User: The target is the protein archease, from the TACK group of archaea. Its site spans a helix and neighboring strands.

Target sequence: MPGERGFEFLEHTADQYVRAYGPDLKAAFEEAAKGLFATMTDLSAVRPEEEVEVEVEGGDLKALLYNWLEALLVRFEIDGLLLSDFEVLEISGHGKGPYRLRARARGERFDPERHPQYVGVKAITYHLMEVEEREGRVELKFLLDI

Starting minibinder, 86 residues: EIKEIKIKFDGVDLIIEGEDPEVDEELLEKVEETIEKAKSIEKVVGEYIVLTEYFEDDDGNEIFIKVILDKDTKEIKYLYARIYER

The predicted pose of the binder on its target:
């Protein structure tokens, strides 16, 4: 269906392999962020009460995706902030880079009484990373080191 | 089975995880080396510098270290080590 968006976990023997997609880069990057945090907890348990702003750059779209996900993971690592709602406001670079992304993300501090502890993510990796753009559809794949 | 130790290192918490994690001089030296290396990195992730390193200790264990610094001040924001015992 045109305009459809989402994320899913793909089979992998050792790490978390994520596919995220949408009608454009903004939607796909938002779904990728959901995939990252869905690896670690139940997104439906994370209230979108605290908002943070995120701005990242990349020389190409893979670097942009890597830096996007890493910046979000860093907020969990530093502040204990689980994020569940993502709004990419702008992606610039117009097909040739360097790219810049500006976004807002929302969540709440980790609470072991309310948030299931699924799988910890050690690193975002470039391994198996794919960014595919087609008319009306963007698809991302990336591997999380767990 | 995985246990966590927290200690103060350079004024911040150092989180150490492993099956039977022990804090020894070699681990702390590698954490310090990773911090110093991160201070010379120019690439940033948002408002932070992030560096991850793997090394093998004298007993053959694999050690993962992650350091996050503020990009402007170079203040340490996060220190983490995971010991994979062999």
């Amino acid at each position: 269906m045109p305009g459809e968006r989402g994320f899913e976990f793909l089979e992998h023997t050792a790490d978390q392999y994520v596919r995220a997609y949408g009608p454009d880069l903004k939607a796909a990057f938002e779904e990728a962020a959901k995939g990252l945090f869905a690896t670690m907890t139940d997104l439906s348990a994370v209230r979108p009460e605290e908002e943070v702003e995120v701005e990242v750059e990349g020389g190409d779209l893979k670097a942009l995706l890597y830096n996007w996900l890493e910046a979000l993971l860093v907020r969990f690592e530093i502040d204990g902030l689980l994020l569940s709602d993502f709004e990419v406001l702008e992606i610039s670079g117009h097909g040739k880079g360097p790219y810049r992304l500006r976004a807002r993300a929302r969540g709440e501090r980790f609470d072991p009484e309310r948030h299931p502890q699924y799988v910890g993510v050690k690193a975002i990796t470039y391994h198996l990373m794919e960014v595919e753009e087609r008319e009306g559809r963007v698809e991302l794949k990336f591997l999380l080191d767990i | 089975e995985i246990k966590e130790i927290k200690i103060k290192f350079d004024g911040v918490d150092l989180i150490i995880e492993g099956e039977d994690p022990e804090v020894d001089e070699e681990l702390l030296e590698k954490v310090e080396e990773t911090i110093e290396k991160a201070k010379s990195i120019e690439k940033v992730v948002g408002e932070y510098i992030v560096l991850t390193e793997y090394f093998e200790d004298d007993d053959g264990n694999e050690i993962f270290i992650k350091v996050i610094l503020d990009k402007d001040t170079k203040e340490i924001k996060y220190l983490y080590a995971r010991i994979y015992e062999r």

How are changes to the binder judged?

Reply: Every structure and every effect on binding described here is computed, not measured. Each step alters the best binder so far, called the parent, and is compared with it.

User: What happens with lysine in place of Val45 and tyrosine in place of Lys66?

Reply: Predicted affinity decreases sharply. In the parent, loop residue Val45 rests on target Asn67 and Glu70, while strand residue Lys66 forms salt bridges with target Glu70 and Glu77. Tyrosine cannot supply that positive charge, a plausible cost, but the variant has no reliable pose to inspect.

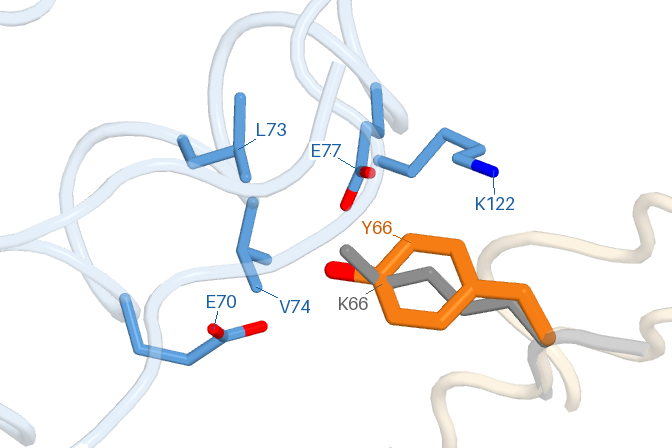
Tyrosine in place of Lys66, overlaid on the parent's pose near target Glu70 and Glu77, with the old side chain gray, the new one orange and target residues blue. Only one of the repeated predictions is pictured each time, with dashes for its possible hydrogen bonds; a bond that most other predictions lack is treated as absent in the text.

User: And lysine in place of Val45 with tryptophan in place of Tyr84?

Reply: This ranks far lower, and its placement is uncertain. The parent's Tyr84 hydrogen-bonds to target Lys122, and tryptophan lacks its hydroxyl. Lys45 is a suspect in both steps, though it is never tested alone.

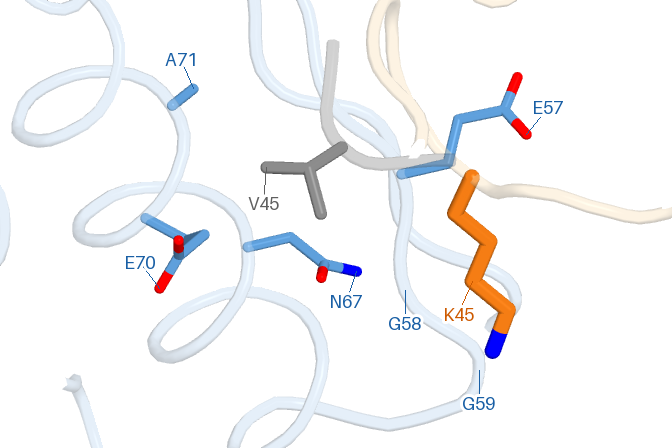
Lysine in place of Val45, overlaid on the parent's pose near target Asn67 and Glu70.

User: What about phenylalanine in place of both Val50 and Tyr54, with arginine in place of Lys77?

Reply: The combination is computed to be unfavorable. In the parent, Val50 touches target Glu70, Tyr54 hydrogen-bonds to target Asp145, and Lys77 lies against target Ile78. Added bulk or the missing hydroxyl could matter, but no dependable pose settles it.

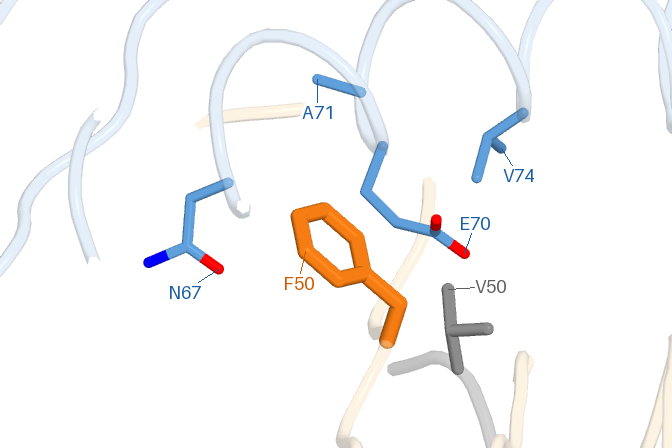
Phenylalanine in place of Val50, near target Glu70 and Val74.

User: Phenylalanine in place of Tyr48 and methionine in place of Ile68?

Reply: These are predicted to destabilize the complex greatly. Both original residues sit on strands and cover Val74 and Ile78, a hydrophobic patch on the target helix. The replacements are nonpolar yet leave the binding mode unresolved, suggesting that hydrophobicity alone is insufficient.

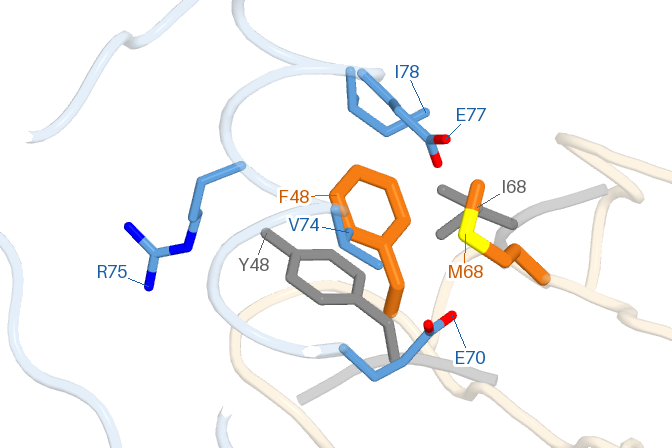
Methionine in place of Ile68 and phenylalanine in place of Tyr48, near target Val74 and Ile78.

User: How does the binder fare with glycine in place of Tyr54 and histidine in place of Lys77?

Reply: It ranks much lower, with no trustworthy pose. Glycine removes the side chain that reaches target Asp145 and may loosen the binder's strand. Any effect of histidine beside target Ile78 cannot be separated from that.

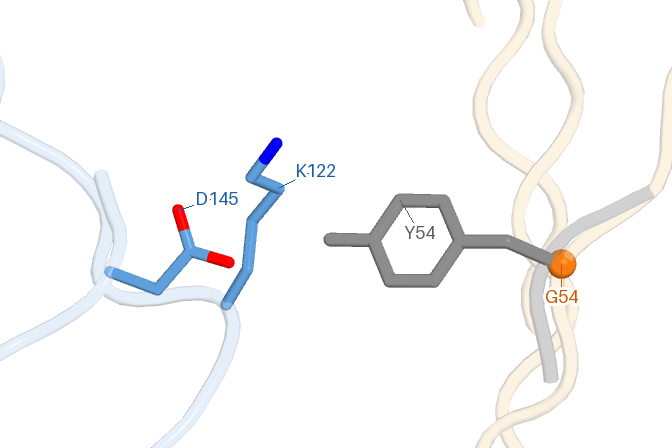
Glycine in place of Tyr54, overlaid on the parent's pose near target Lys122 and Asp145.

User: Suppose there is phenylalanine in place of Tyr48, methionine in place of Lys66 and histidine in place of Lys77.

Reply: Predicted affinity decreases steeply. All three parent residues contact the target helix. Methionine roughly keeps lysine's reach but lacks the charge that pairs with target Glu70 and Glu77. That is only a possible cause, since the new contacts are uncertain.

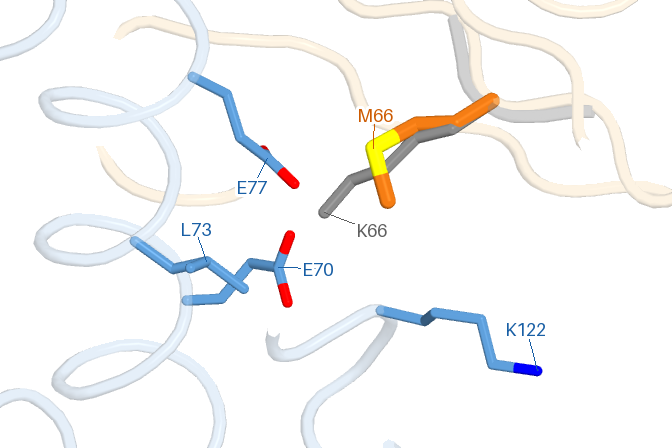
Methionine in place of Lys66, overlaid on the parent's pose near target Glu70 and Glu77.

User: What about valine in place of Ile7 and aspartate in place of Gly46?

Reply: Predicted affinity increases, and both changes are carried forward. Gly46, in a binder loop, has no lasting target contact. Asp46 rests on target Val54, hydrogen-bonds to the backbone of target Glu55 and forms a salt bridge with target Arg75, linking a target strand and the helix. It probably explains the gain, as position 7 makes no steady contact either way.

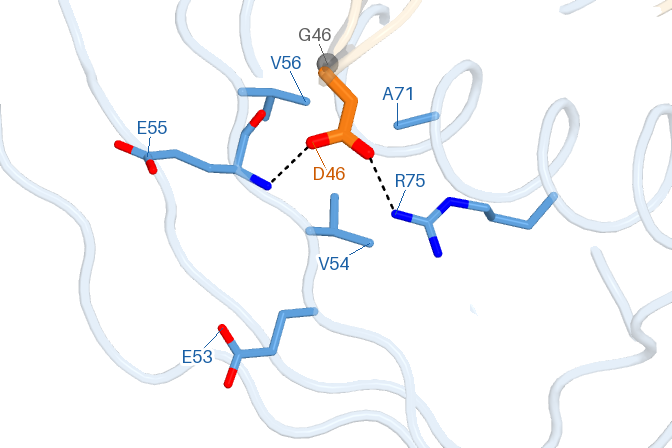
Aspartate in place of Gly46, near target Val54, Glu55 and Arg75.

User: Isoleucine in place of Val45 and alanine in place of Lys77?

Reply: The pair is computed to be favorable, giving a new parent. Val45 touches target Glu70 and Ala71 in the outgoing parent, and the larger isoleucine also reaches target Asn67, perhaps filling the space better. Ala77 still meets target Ile78, so that contact appears not to need a long, charged side chain.

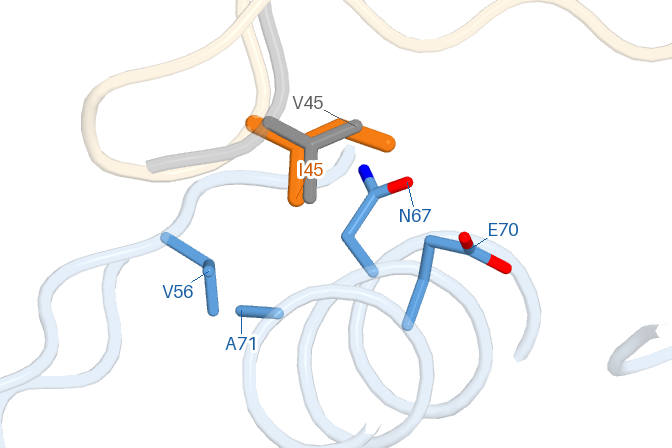
Isoleucine in place of Val45, near target Asn67, Glu70 and Ala71.

User: What follows from glutamate in place of Asp46 and arginine in place of Tyr78?

Reply: A large decrease in predicted affinity. Glu46 keeps the aspartate's contacts, but Arg78 only grazes the helix where Tyr78 lies against target Glu77. Elsewhere, binder Ile45, Ala77 and Tyr84 lose interactions with target Asn67, Ile78 and Lys122 respectively, although binder Glu17 gains a salt bridge to that lysine. Losing the ring seems the likelier cause, though the longer acid could also shift the fit.

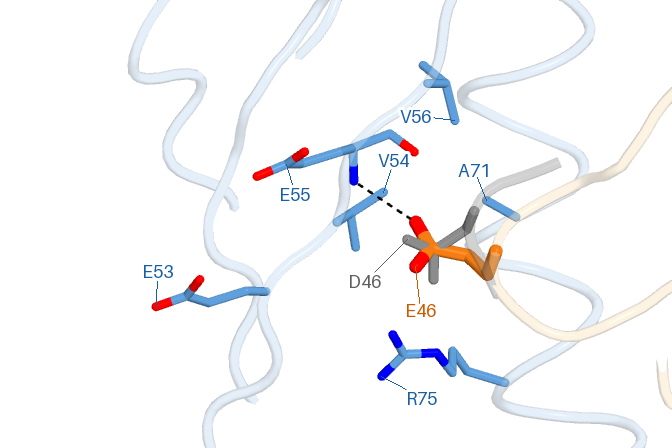
Glutamate in place of Asp46, near target Val54, Glu55 and Arg75.

User: And valine in place of Ile68 with arginine in place of Tyr80?

Reply: This ranks higher and becomes the parent. Val68 keeps contact with target Val74 but gives up target Glu77 and Ile78. Arg80 lies against target Lys122 as the tyrosine does, adding a hydrogen bond to its backbone and a salt bridge with target Glu77. Binder Asp46 also gains a backbone-to-backbone hydrogen bond with target Glu55. The smaller valine may make room for these adjustments.

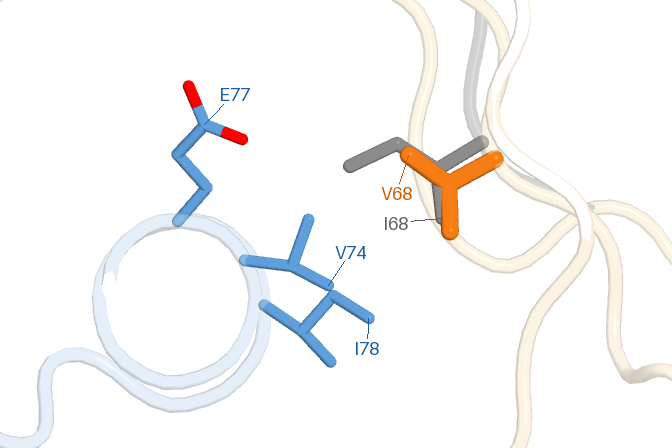
Valine in place of Ile68, near target Val74, Glu77 and Ile78.

User: Glutamine in place of Glu47 and phenylalanine in place of Tyr78?

Reply: Predicted affinity is essentially unchanged, so the parent stays. Either residue at position 47 only brushes target Arg75. Phe78 rests on target Glu77 just as tyrosine does, suggesting that the hydroxyl is dispensable.

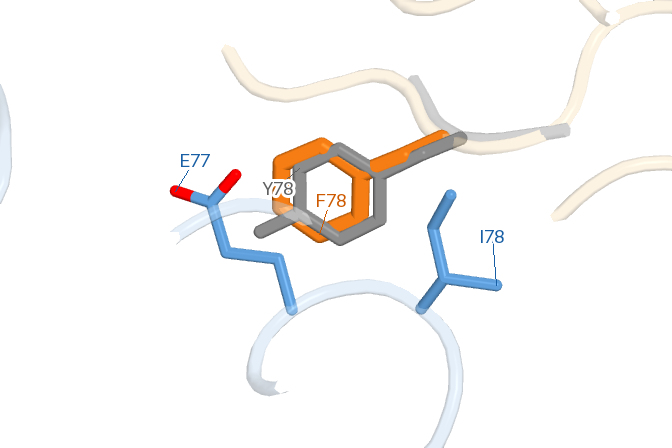
Phenylalanine in place of Tyr78, near target Glu77 and Ile78.

User: What of valine in place of Ile63, isoleucine in place of Val68 and asparagine in place of Arg86?

Reply: Together they are computed to be unfavorable. Positions 63 and 86 have no steady target contact before or after, while Ile68 regains target Ile78 alongside Val74. The contacts do not explain the decline, though it fits a preference for valine here.

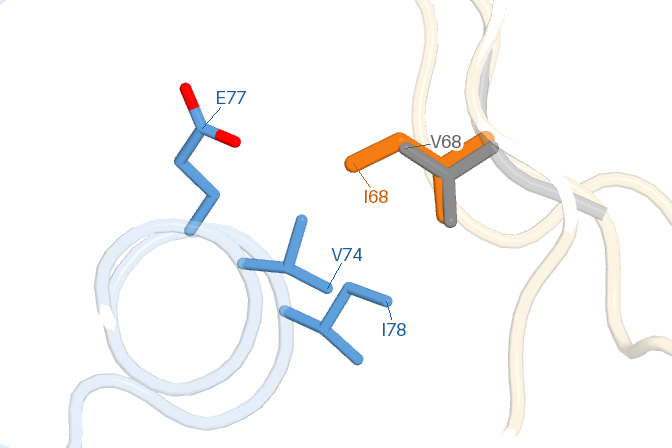
Isoleucine in place of Val68, near target Val74 and Ile78.

User: Then glycine in place of Tyr48, again with isoleucine in place of Val68?

Reply: That variant ranks far lower and cannot be placed reliably. Glycine removes the ring covering target Val74 and Ile78 and generally suits strands poorly, which probably adds to any cost of Ile68.

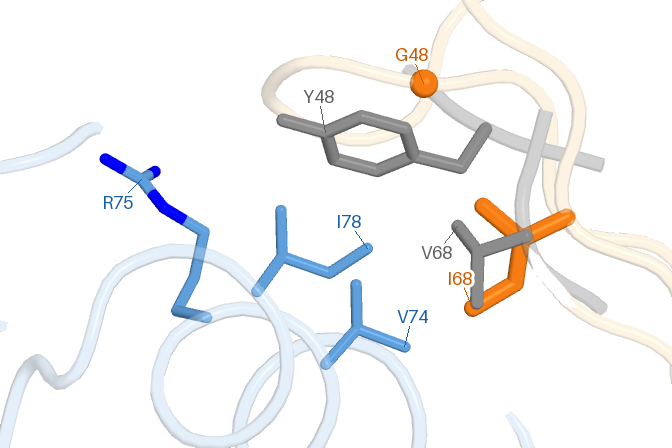
Isoleucine in place of Val68 and glycine in place of Tyr48, near target Val74, Arg75 and Ile78.

User: How about glycine in place of Glu1, leucine in place of Asp10 and isoleucine in place of Thr52?

Reply: They are predicted to stabilize the complex, and all three are kept. Positions 1 and 10 make no lasting target contact, while strand residue Ile52 newly skims target Tyr66 and Ala123. Meanwhile, binder Asp46 loses its backbone-to-backbone bond with target Glu55, Tyr54 its hydrogen bond to target Asp145, and Arg80 its salt bridge with target Glu77. These contacts leave the gain unexplained.

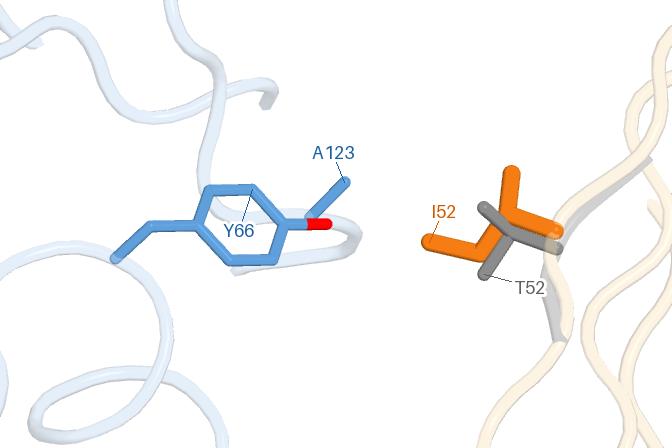
Isoleucine in place of Thr52, near target Tyr66 and Ala123.

User: Glutamine in place of Tyr48 and lysine in place of Tyr78?

Reply: This is computed to be strongly unfavorable, and no clear pose emerges. The parent's rings lie across target Val74, Ile78 and Glu77. Flexible polar side chains probably replace those broad surfaces poorly, even when lysine offers a charge opposite to the glutamate's.

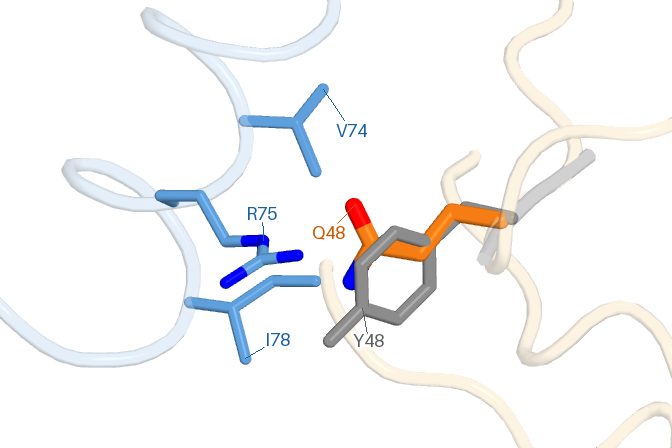
Glutamine in place of Tyr48, overlaid on the parent's pose near target Val74 and Ile78.

User: What happens with asparagine in place of Phe64, methionine in place of Tyr78 and proline in place of Arg82?

Reply: Predicted affinity decreases greatly. In the parent, Phe64 covers target Lys122 and Ala123, and Arg82 touches that lysine and hydrogen-bonds to the backbone of target Ile146. The changes remove two rings and put proline, which lacks a backbone NH, into a strand. With the new pose uncertain, any of them could be responsible.

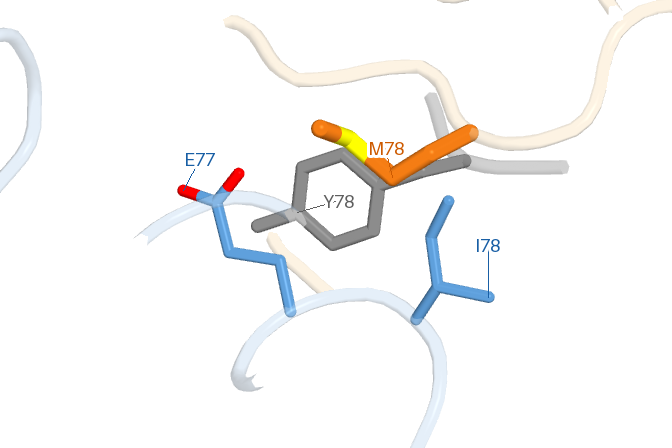
Methionine in place of Tyr78, near target Glu77 and Ile78.

User: And glutamine in place of Lys43 with lysine in place of Val68?

Reply: The pair is predicted to destabilize the complex severely, leaving its geometry in doubt. Lys43 hardly reaches target Asn67, whereas Val68 sits against target Val74. Forcing a charge onto that hydrophobic patch is the more plausible problem.

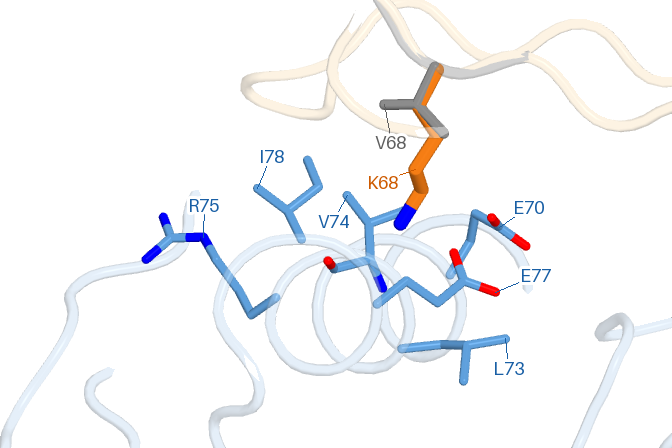
Lysine in place of Val68, overlaid on the parent's pose near target Val74 and Ile78.

User: Asparagine in place of Tyr78 and glutamine in place of Arg80?

Reply: This ranks lower. Gln80 removes a positive charge near target Lys122 and hydrogen-bonds to target Glu77, both seemingly helpful. However, Asn78 makes only glancing contact with target Glu77 and Ile78, so the loss of the ring may outweigh them.

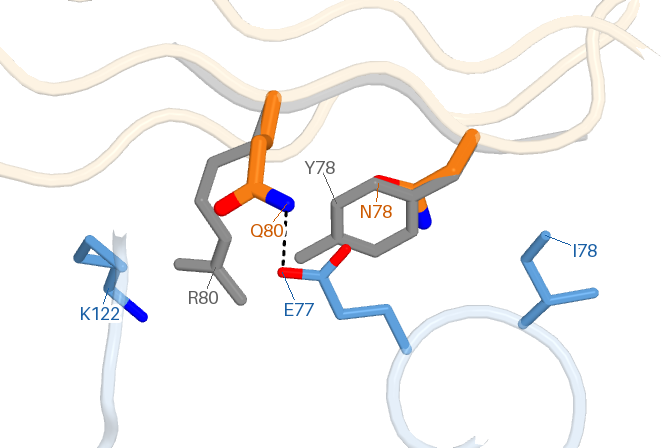
Asparagine in place of Tyr78 and glutamine in place of Arg80, near target Glu77, Ile78 and Lys122.

User: What about isoleucine in place of Asp46 and phenylalanine in place of Tyr78?

Reply: Predicted affinity decreases sharply. Ile46 touches target Glu55 and Glu57 but loses the hydrogen bond to the target backbone and the salt bridge with target Arg75. New contacts elsewhere, including binder Tyr54 with target Asp145 and binder Glu62 with target Lys122, do not compensate. Phe78 keeps its contact and belongs to an earlier neutral step, so losing the aspartate is the likely cause.

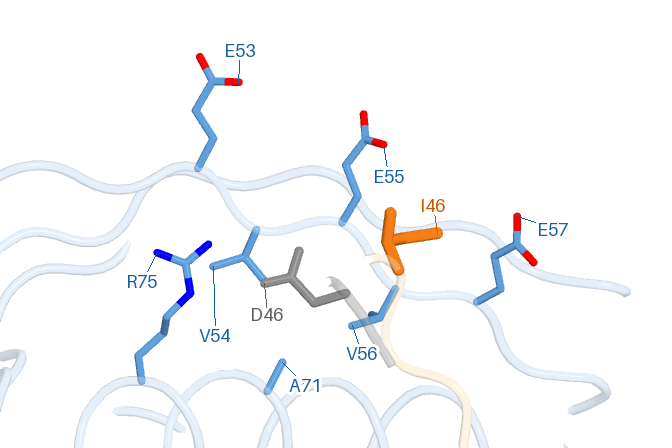
Isoleucine in place of Asp46, near target Glu55, Glu57 and Arg75.

User: Which design is best overall, and what does this target want?

Reply: The current parent is best and ranks far higher than the start. It carries Gly1, Val7, Leu10, Ile45, Asp46, Ile52, Val68, Ala77 and Arg80, and its interface is predicted with confidence.

Final sequence: GIKEIKVKFLGVDLIIEGEDPEVDEELLEKVEETIEKAKSIEKVIDEYIVLIEYFEDDDGNEIFIKVVLDKDTKEIAYLRARIYER

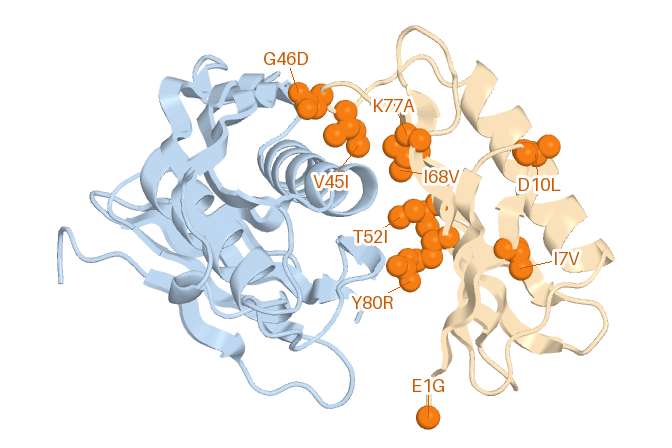
The whole final complex, with the target pale blue, the binder pale orange and side chains that differ from the start as orange spheres.

The predictions favor a binder that covers the target helix with nonpolar side chains and pairs the charges around it. In the binder's loop, that means aspartate at 46, facing target Arg75 and the Glu55 backbone, beside isoleucine at 45. On its strands, they favor tyrosine at 48 and a compact valine at 68 over the hydrophobic patch of target Val74 and Ile78, with alanine sufficient at 77. Binder Lys66 pairs with target Glu70 and Glu77, and position 78 appears to need an aromatic ring, either tyrosine or phenylalanine. Binder Glu17, Phe64 and Arg82 complete the interface around target Lys122, while the value of Arg80 is less certain.

The predictions argue against lysine at 45 or 68, removing the charge at 46 or 66, stripping the rings from 48 or 78, and glycine or proline in the contacting strands. Because every step combines changes, these preferences for single positions remain inferences.